A minibinder against an Acinetobacter Arc-like DNA binding domain-containing protein

The target sequence, possibly one domain of the protein, was: MSNQTDHTIVRLRVPPELKQKIEDSAEKNNRSQSAEMVARLEQSFEPEVKVSETLEFELMKRSYLDQAQQVKELKEMVEKLIKQLIDHPV

The starting binder, 91 residues long, was: SPSEPEVWALVKDMKTWIRRAKKNLSDLFDLLEEAEEELSDKTLNKIDKKKKAVASDKAKIRAGLKIIVEASGVSSAAKIDMFRELLDELN

In silico complex, binder last:
């Protein structure tokens, strides 16, 4: 929540094509060009959701690989148990 | 200590757990491919459930292996046959 008494002014030179995009977007969103620019700048500083999802996905993929490897290790363990019993019968 | 017939019943259960773990791992792989295109809460819940089921079955299989190893009422020859059946299932 902002009010004009705590705002500062920042001046930018904007290429004509970008100015037109700002005007069009502000009209589409029914707000001033200043409000449009502030909203877009605020969005640009938010963490990227897809970067977070990519990390989450990579951790899940590593968990799957670990579980698959553990099943392979069970096979190796059983092979060793058979060899031990053949070599050293009780 | 369990009798040889009781340990064979355990081996039968362990083969079921092995088959289920392998199926759930295959399902997990498919779910991860699906999630790569679009991550959703529904898909994450399915992945979590499958991961927990695999972990549970692996724990049961490991506990069963220990029981077979420590079964004093089962001959070494019988234990070898039991482990060979489990190995066939793991392959």
């Amino acid at each position: 929540m902002s009010n004009q008494t705590d705002h500062t002014i920042v001046r930018l030179r904007v290429p004509p094509e970008l100015k037109q995009k700002i005007e069009d977007s502000a009209e589409k969103n029914n707000r001033s060009q200043s409000a449009e620019m502030v909203a877009r700048l605020e969005q640009s500083f938010e963490p990227e959701v897809k970067v977070s999802e990519t990390l989450e996905f990579e951790l899940m993929k590593r968990s799957y690989l670990d579980q698959a490897q553990q099943v392979k290790e069970l096979k190796e363990m059983v092979e060793k148990l058979i060899k031990q019993l053949i070599d050293h019968p009780v | 200590s369990p009798s040889e017939p009781e340990v064979w019943a355990l081996v039968k259960d362990m083969k079921t757990w092995i088959r289920r773990a392998k199926k759930n791992l295959s399902d997990l792989f498919d779910l991860l491919e699906e999630a790569e295109e679009e991550l959703s809460d529904k898909t994450l819940n399915k992945i979590d459930k499958k991961k927990k089921a695999v972990a549970s079955d692996k724990a049961k299989i490991r506990a069963g292996l220990k029981i077979i190893v420590e079964a004093s009422g089962v001959s070494s020859a019988a234990k070898i046959d039991m482990f060979r059946e489990l190995l066939d299932e793991l392959n």

The site ran along a helical stretch of the target, from Glu53 to Ile86, and into the following loop. Binder helix 1 covered target Phe57 and Tyr64, helix 2 followed the target from Met60 to Leu81, and helix 3 met a hydrophobic patch around target Val78, Ile82 and Leu85. All structures and shifts in binding were computed predictions, untested by experiment. Below, residues belong to the binder unless marked as the target's.

The first variant, p.Leu65Asn with p.Leu87Val, was far inferior to the start by the score. Both leucines had touched target Val78, with Leu87 also reaching target Lys75 and Glu79. No reliable pose emerged. Lost hydrophobic coverage was a plausible cause, though neither swap could be singled out.

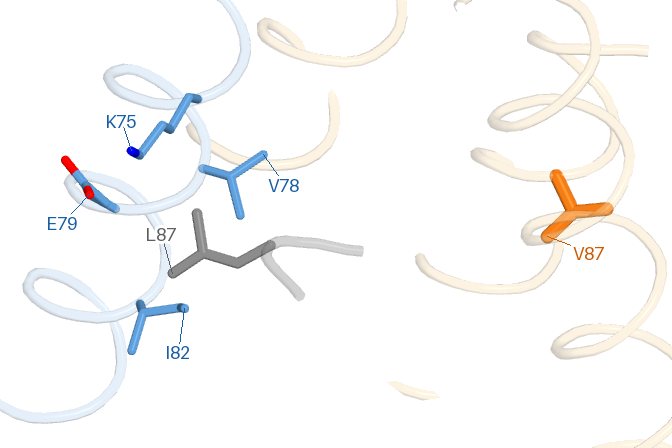
The p.Leu87Val swap on the earlier pose near target Lys75, Val78 and Glu79, with the old side chain gray, the new orange and target residues blue. These views use one predicted model apiece and draw its polar contacts as dashes; only those that persist from model to model count as bonds in the text.

The swap p.Ile80Leu left the score about level. This helix 3 residue kept target Ile86 and traded target Leu85 for Ile82, apparently an even exchange of hydrophobic partners. The start remained the working design.

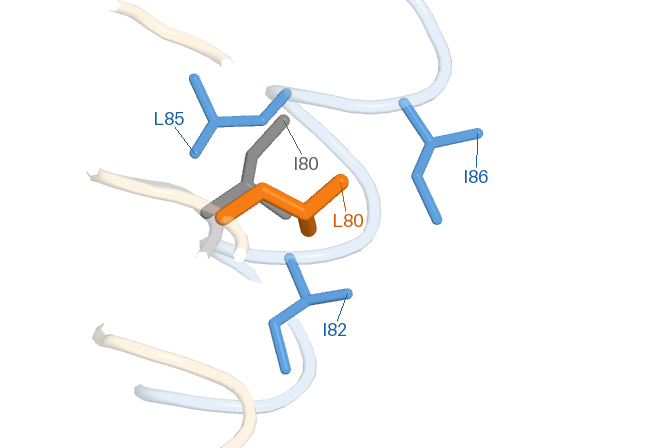
The p.Ile80Leu swap beside target Ile82, Leu85 and Ile86.

With p.Lys51Arg, the score was essentially unchanged. Either basic side chain on helix 2 only grazed target Ser63 and Gln67, and the swap was not kept.

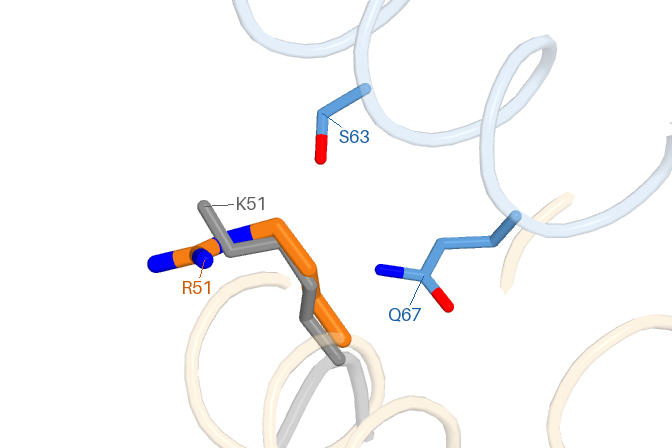
The p.Lys51Arg swap near target Ser63 and Gln67.

The p.Asp41Arg variant was superior by the score and became the working design. Aspartate, early in helix 2, had lacked a steady partner, whereas arginine formed salt bridges with target Glu53 and Glu56. A long, positive side chain probably suited this acidic patch better than a negative one. Nearby, Glu36 gained a salt bridge to target Lys61, and Leu44 left target Met60 for Glu53.

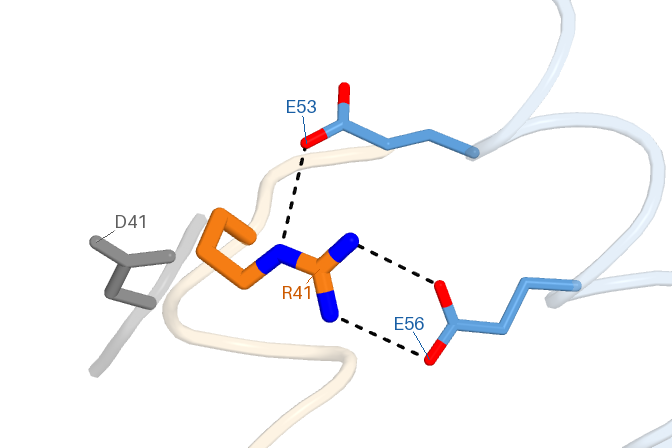
The p.Asp41Arg swap with target Glu53 and Glu56.

Next, p.Leu65Tyr roughly tied with the working design and was set aside. Leucine had touched target Val78; tyrosine also reached target Leu74, Met77 and Leu81 and hydrogen-bonded to the target's Leu74 backbone. A broader footprint did not ensure stronger predicted binding.

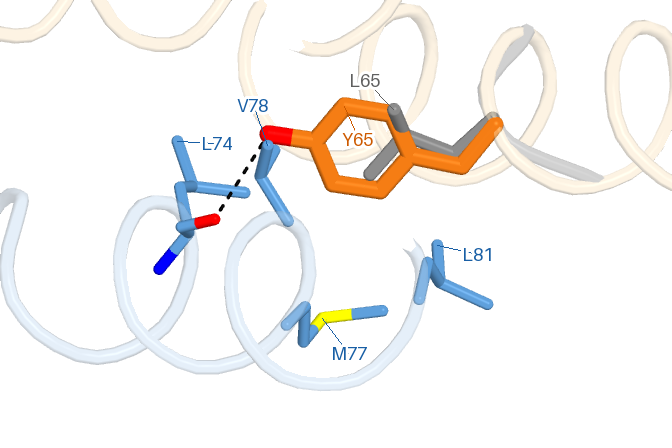
The p.Leu65Tyr swap near target Leu74, Met77, Val78 and Leu81, with the old binder laid onto the new pose.

Pairing p.Leu32Lys with p.Leu65Tyr gave an inferior score. Leu32 had nestled against target Phe57, Lys61 and Tyr64, but lysine merely brushed the latter two. Tyr65 repeated its contacts and had been neutral alone, which implicated Lys32, perhaps because it replaced hydrophobic packing with a positive charge beside a target lysine.

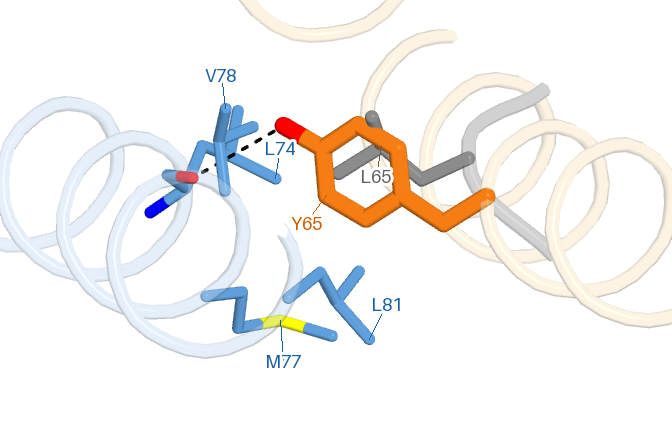
The p.Leu65Tyr swap among target Leu74, Met77, Val78 and Leu81.

By the score, p.Ser76Leu was inferior. Serine on helix 3 had hydrogen-bonded to the backbone of target Val90, which a leucine side chain cannot do. Added bulk might also have mattered, but the variant could not be placed reliably.

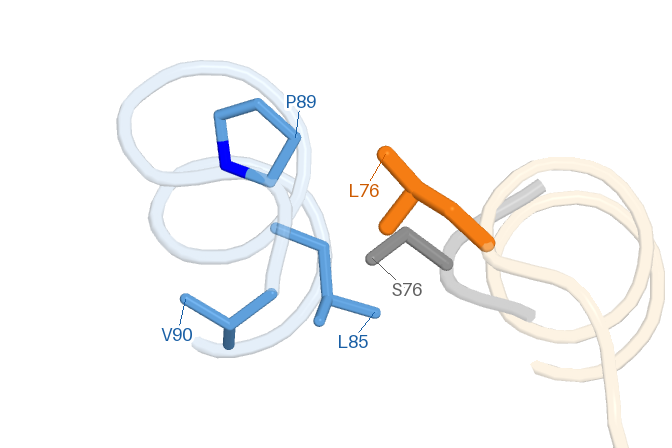
The p.Ser76Leu swap near target Leu85, Pro89 and Val90.

Together, p.Ala35Ile and p.Ser76Arg were far inferior by the score. Ala35 had rested on target Phe57, and Ser76 had bonded to target Val90. Either larger residue might have crowded the interface, though the uncertain pose could not establish this.

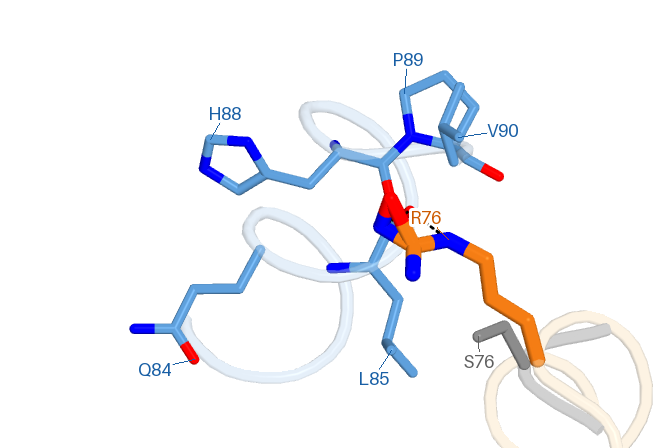
The p.Ser76Arg swap near target Leu85, His88, Pro89 and Val90.

The variant carrying p.Leu32Arg and p.Leu44Asp scored as greatly inferior. Both leucines had lain against target Phe57, from helices 1 and 2 respectively. No dependable complex was predicted; charged groups, which are costly to bury, were presumably poor partners for that ring.

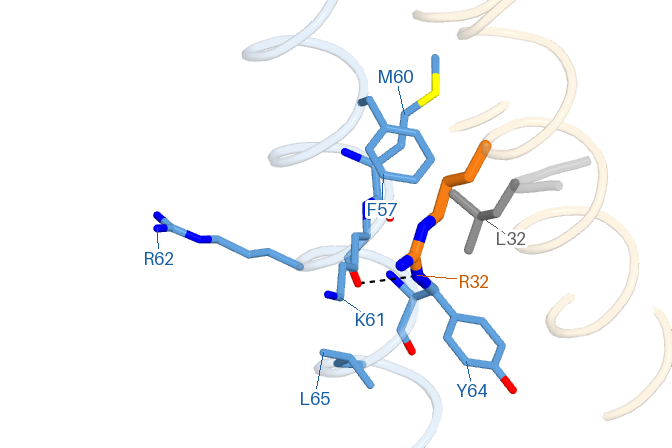
The p.Leu32Arg swap beside target Phe57, Met60, Lys61 and Tyr64.

On its own, p.Glu36Trp proved far inferior by the score. Glutamate on helix 1 had touched target Phe57 and paired with target Lys61. Tryptophan removed the charge and added a bulky ring, and without a trustworthy pose either explanation remained possible.

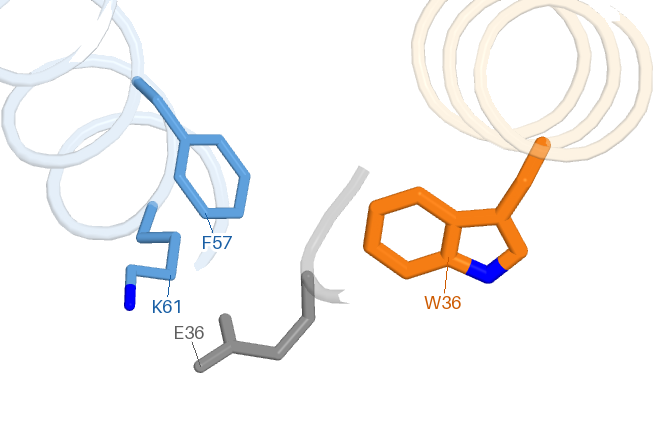
The p.Glu36Trp swap on the earlier pose, with target Phe57 and Lys61.

An inferior score followed p.Leu39Phe with p.Ile80Met. Leu39, in the loop after helix 1, had contacted target Glu53 and Phe57, while Ile80 had met target Leu85 and Ile86. The new arrangement was uncertain. Both replacements were hydrophobic, suggesting that shape mattered at one position or both.

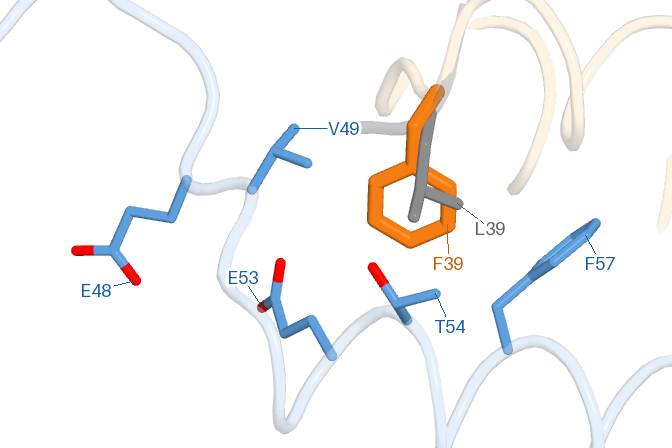
The p.Leu39Phe swap near target Glu53, Thr54 and Phe57.

Combining p.Leu25Tyr and p.Asn91Tyr made the design far inferior by the score. Leu25 had leaned on target Tyr64 and Val71, whereas the terminal Asn91 scarcely reached target Lys75. Crowding at position 25 was conceivable, but the pose was unresolved and neither swap was tested alone.

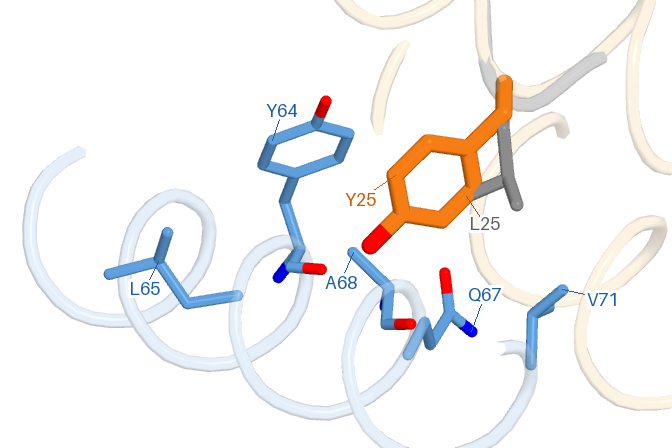
The p.Leu25Tyr swap on the earlier pose, near target Tyr64, Ala68 and Val71.

The p.Phe83Asn variant scored as inferior. The ring on helix 3 had spanned target Val78, Leu81, Ile82 and Leu85, and asparagine retained only target Val78 and Ile82. A small polar group probably covered this greasy surface poorly.

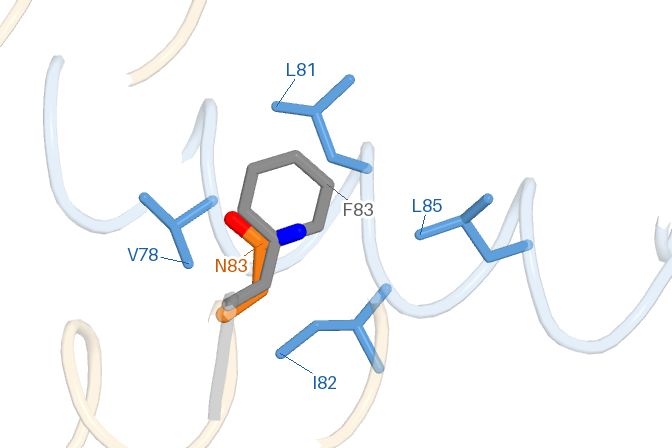
The p.Phe83Asn swap with target Val78, Leu81, Ile82 and Leu85.

With p.Leu28Met, the variant was far superior by the score and became the working design, retaining Arg41. Both side chains lay against target Tyr64. Along helix 1, Leu25 regained target Gln67 and Leu32 regained target Met60, while the distant Ser76 lost its bond to target Val90. Flexible methionine may have let the helix settle, although the contacts hardly explained so large a gain.

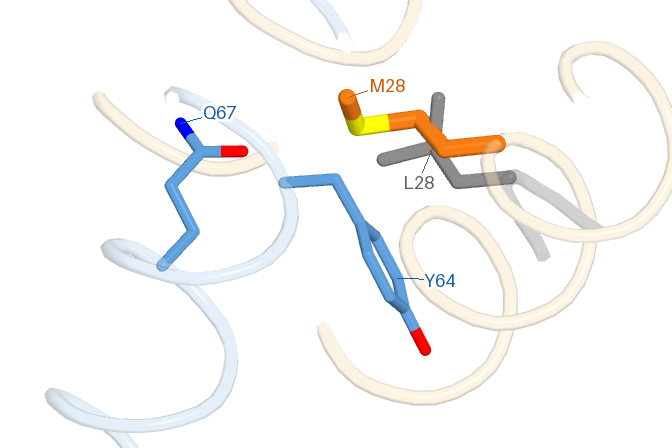
The p.Leu28Met swap beside target Tyr64 and Gln67.

The pair p.Met28Arg and p.Asp48Lys was inferior by the score. Arg28 kept target Tyr64 and added a hydrogen bond to target Gln67; Lys48 kept target Met60 and added a salt bridge to target Glu56. However, Leu25, Leu32 and Leu39 lost contact with target Tyr64, Met60 and Glu53, respectively. The new polar bonds apparently did not repay the disturbance.

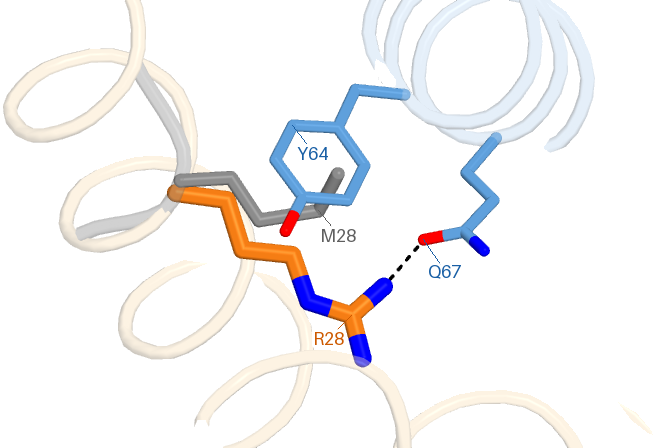
The p.Met28Arg swap beside target Tyr64 and Gln67.

For p.Arg41Tyr with p.Leu44His, the score was far inferior. Tyr41 lost the salt bridges to target Glu53 and Glu56 and found no stable partner. His44 touched target Met60 instead of Glu53 and Phe57. Either loss could have loosened this end of the modelled interface.

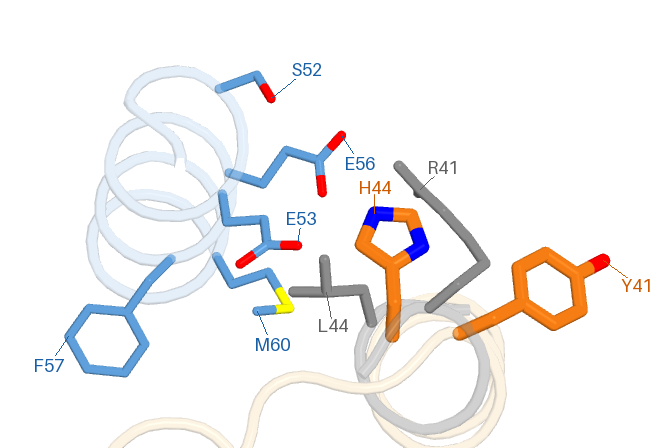
The p.Arg41Tyr and p.Leu44His swaps near target Glu53, Glu56, Phe57 and Met60.

The swap p.Asn91Lys made no appreciable difference to the score and was not retained. Old and new residues alike only skimmed target Lys75.

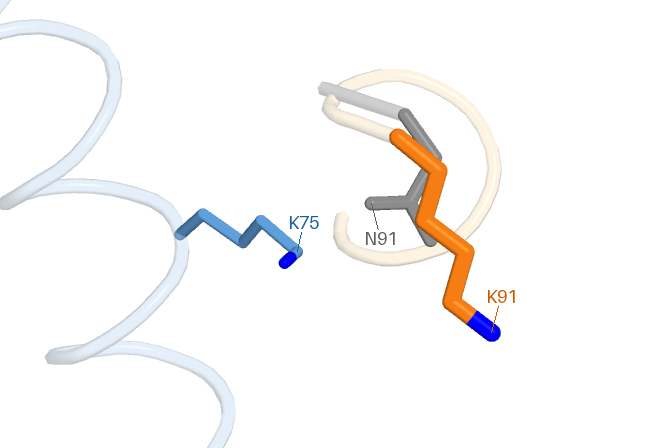
The p.Asn91Lys swap near target Lys75.

Introduced together, p.Val54Tyr and p.Glu89Val were superior by the score, and both entered the working design. Val54 on helix 2 had touched target Gln67. Tyrosine spread over target Gln67, Gln70 and Val71, hydrogen-bonding to the backbone of target Gln67 and to target Gln70. Position 89 had no lasting target contact before or after, and Ser76 recovered its bond to target Val90. The contacts offered a rationale for tyrosine, but the gain belonged to the pair.

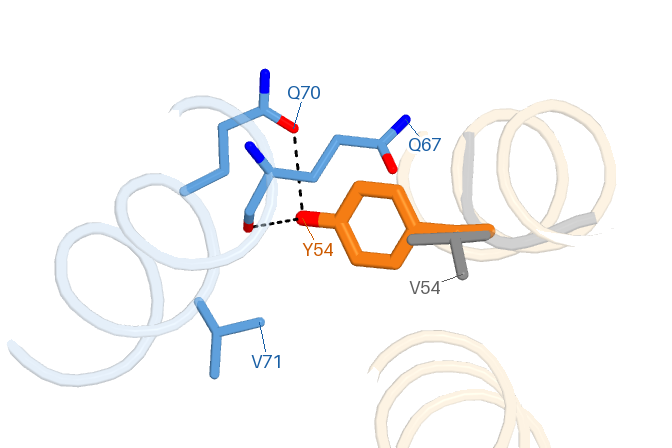
The p.Val54Tyr swap with target Gln67, Gln70 and Val71.

The variant with p.Tyr54Thr and p.Arg84Phe was far inferior by the score. It removed the ring that had covered target Gln67, Gln70 and Val71, along with an arginine lightly touching target Ile82 and Ile86. Threonine was probably too short to replace tyrosine, but no credible pose emerged and the effects could not be separated.

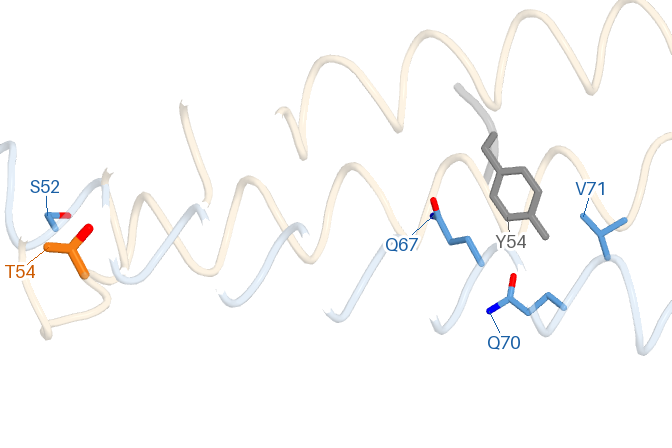
The p.Tyr54Thr swap on the earlier pose, near target Gln67, Gln70 and Val71.

The best design overall carried p.Leu28Met, p.Asp41Arg, p.Val54Tyr and p.Glu89Val. It was far superior to the start by the score, and its interface was predicted with confidence.

Its sequence was: SPSEPEVWALVKDMKTWIRRAKKNLSDMFDLLEEAEEELSRKTLNKIDKKKKAYASDKAKIRAGLKIIVEASGVSSAAKIDMFRELLDVLN

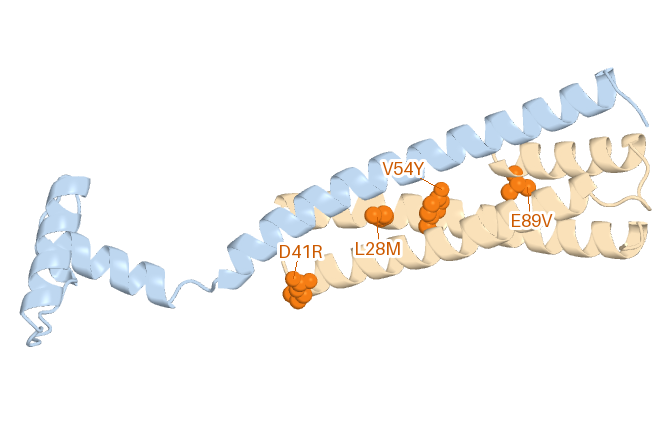
The final complex, with the target pale blue, the binder pale orange and side chains differing from the start as orange spheres.

The predictions favored a long hydrophobic face with well-placed polar partners. At one end, positive Arg41 met target Glu53 and Glu56, while Leu32, Ala35, Glu36, Leu39 and Leu44 surrounded target Phe57. In the middle, Leu25 and flexible Met28 lay against target Tyr64, and Tyr54, favored together with Val89, offered a ring and hydrogen bonds to target Gln67 and Gln70. At the other end, Leu65, Ile80, aromatic Phe83 and Leu87 covered the target's hydrophobic patch, with small, polar Ser76 at its edge.

The predictions argued against charge at position 32, tryptophan at 36, bulk at 76 and a small polar residue at 83. Paired swaps cautioned, less directly, against polar residues at 44 and larger ones at 25, 35 and 39. Extra contacts alone, as with Tyr65, were not enough to improve predicted binding.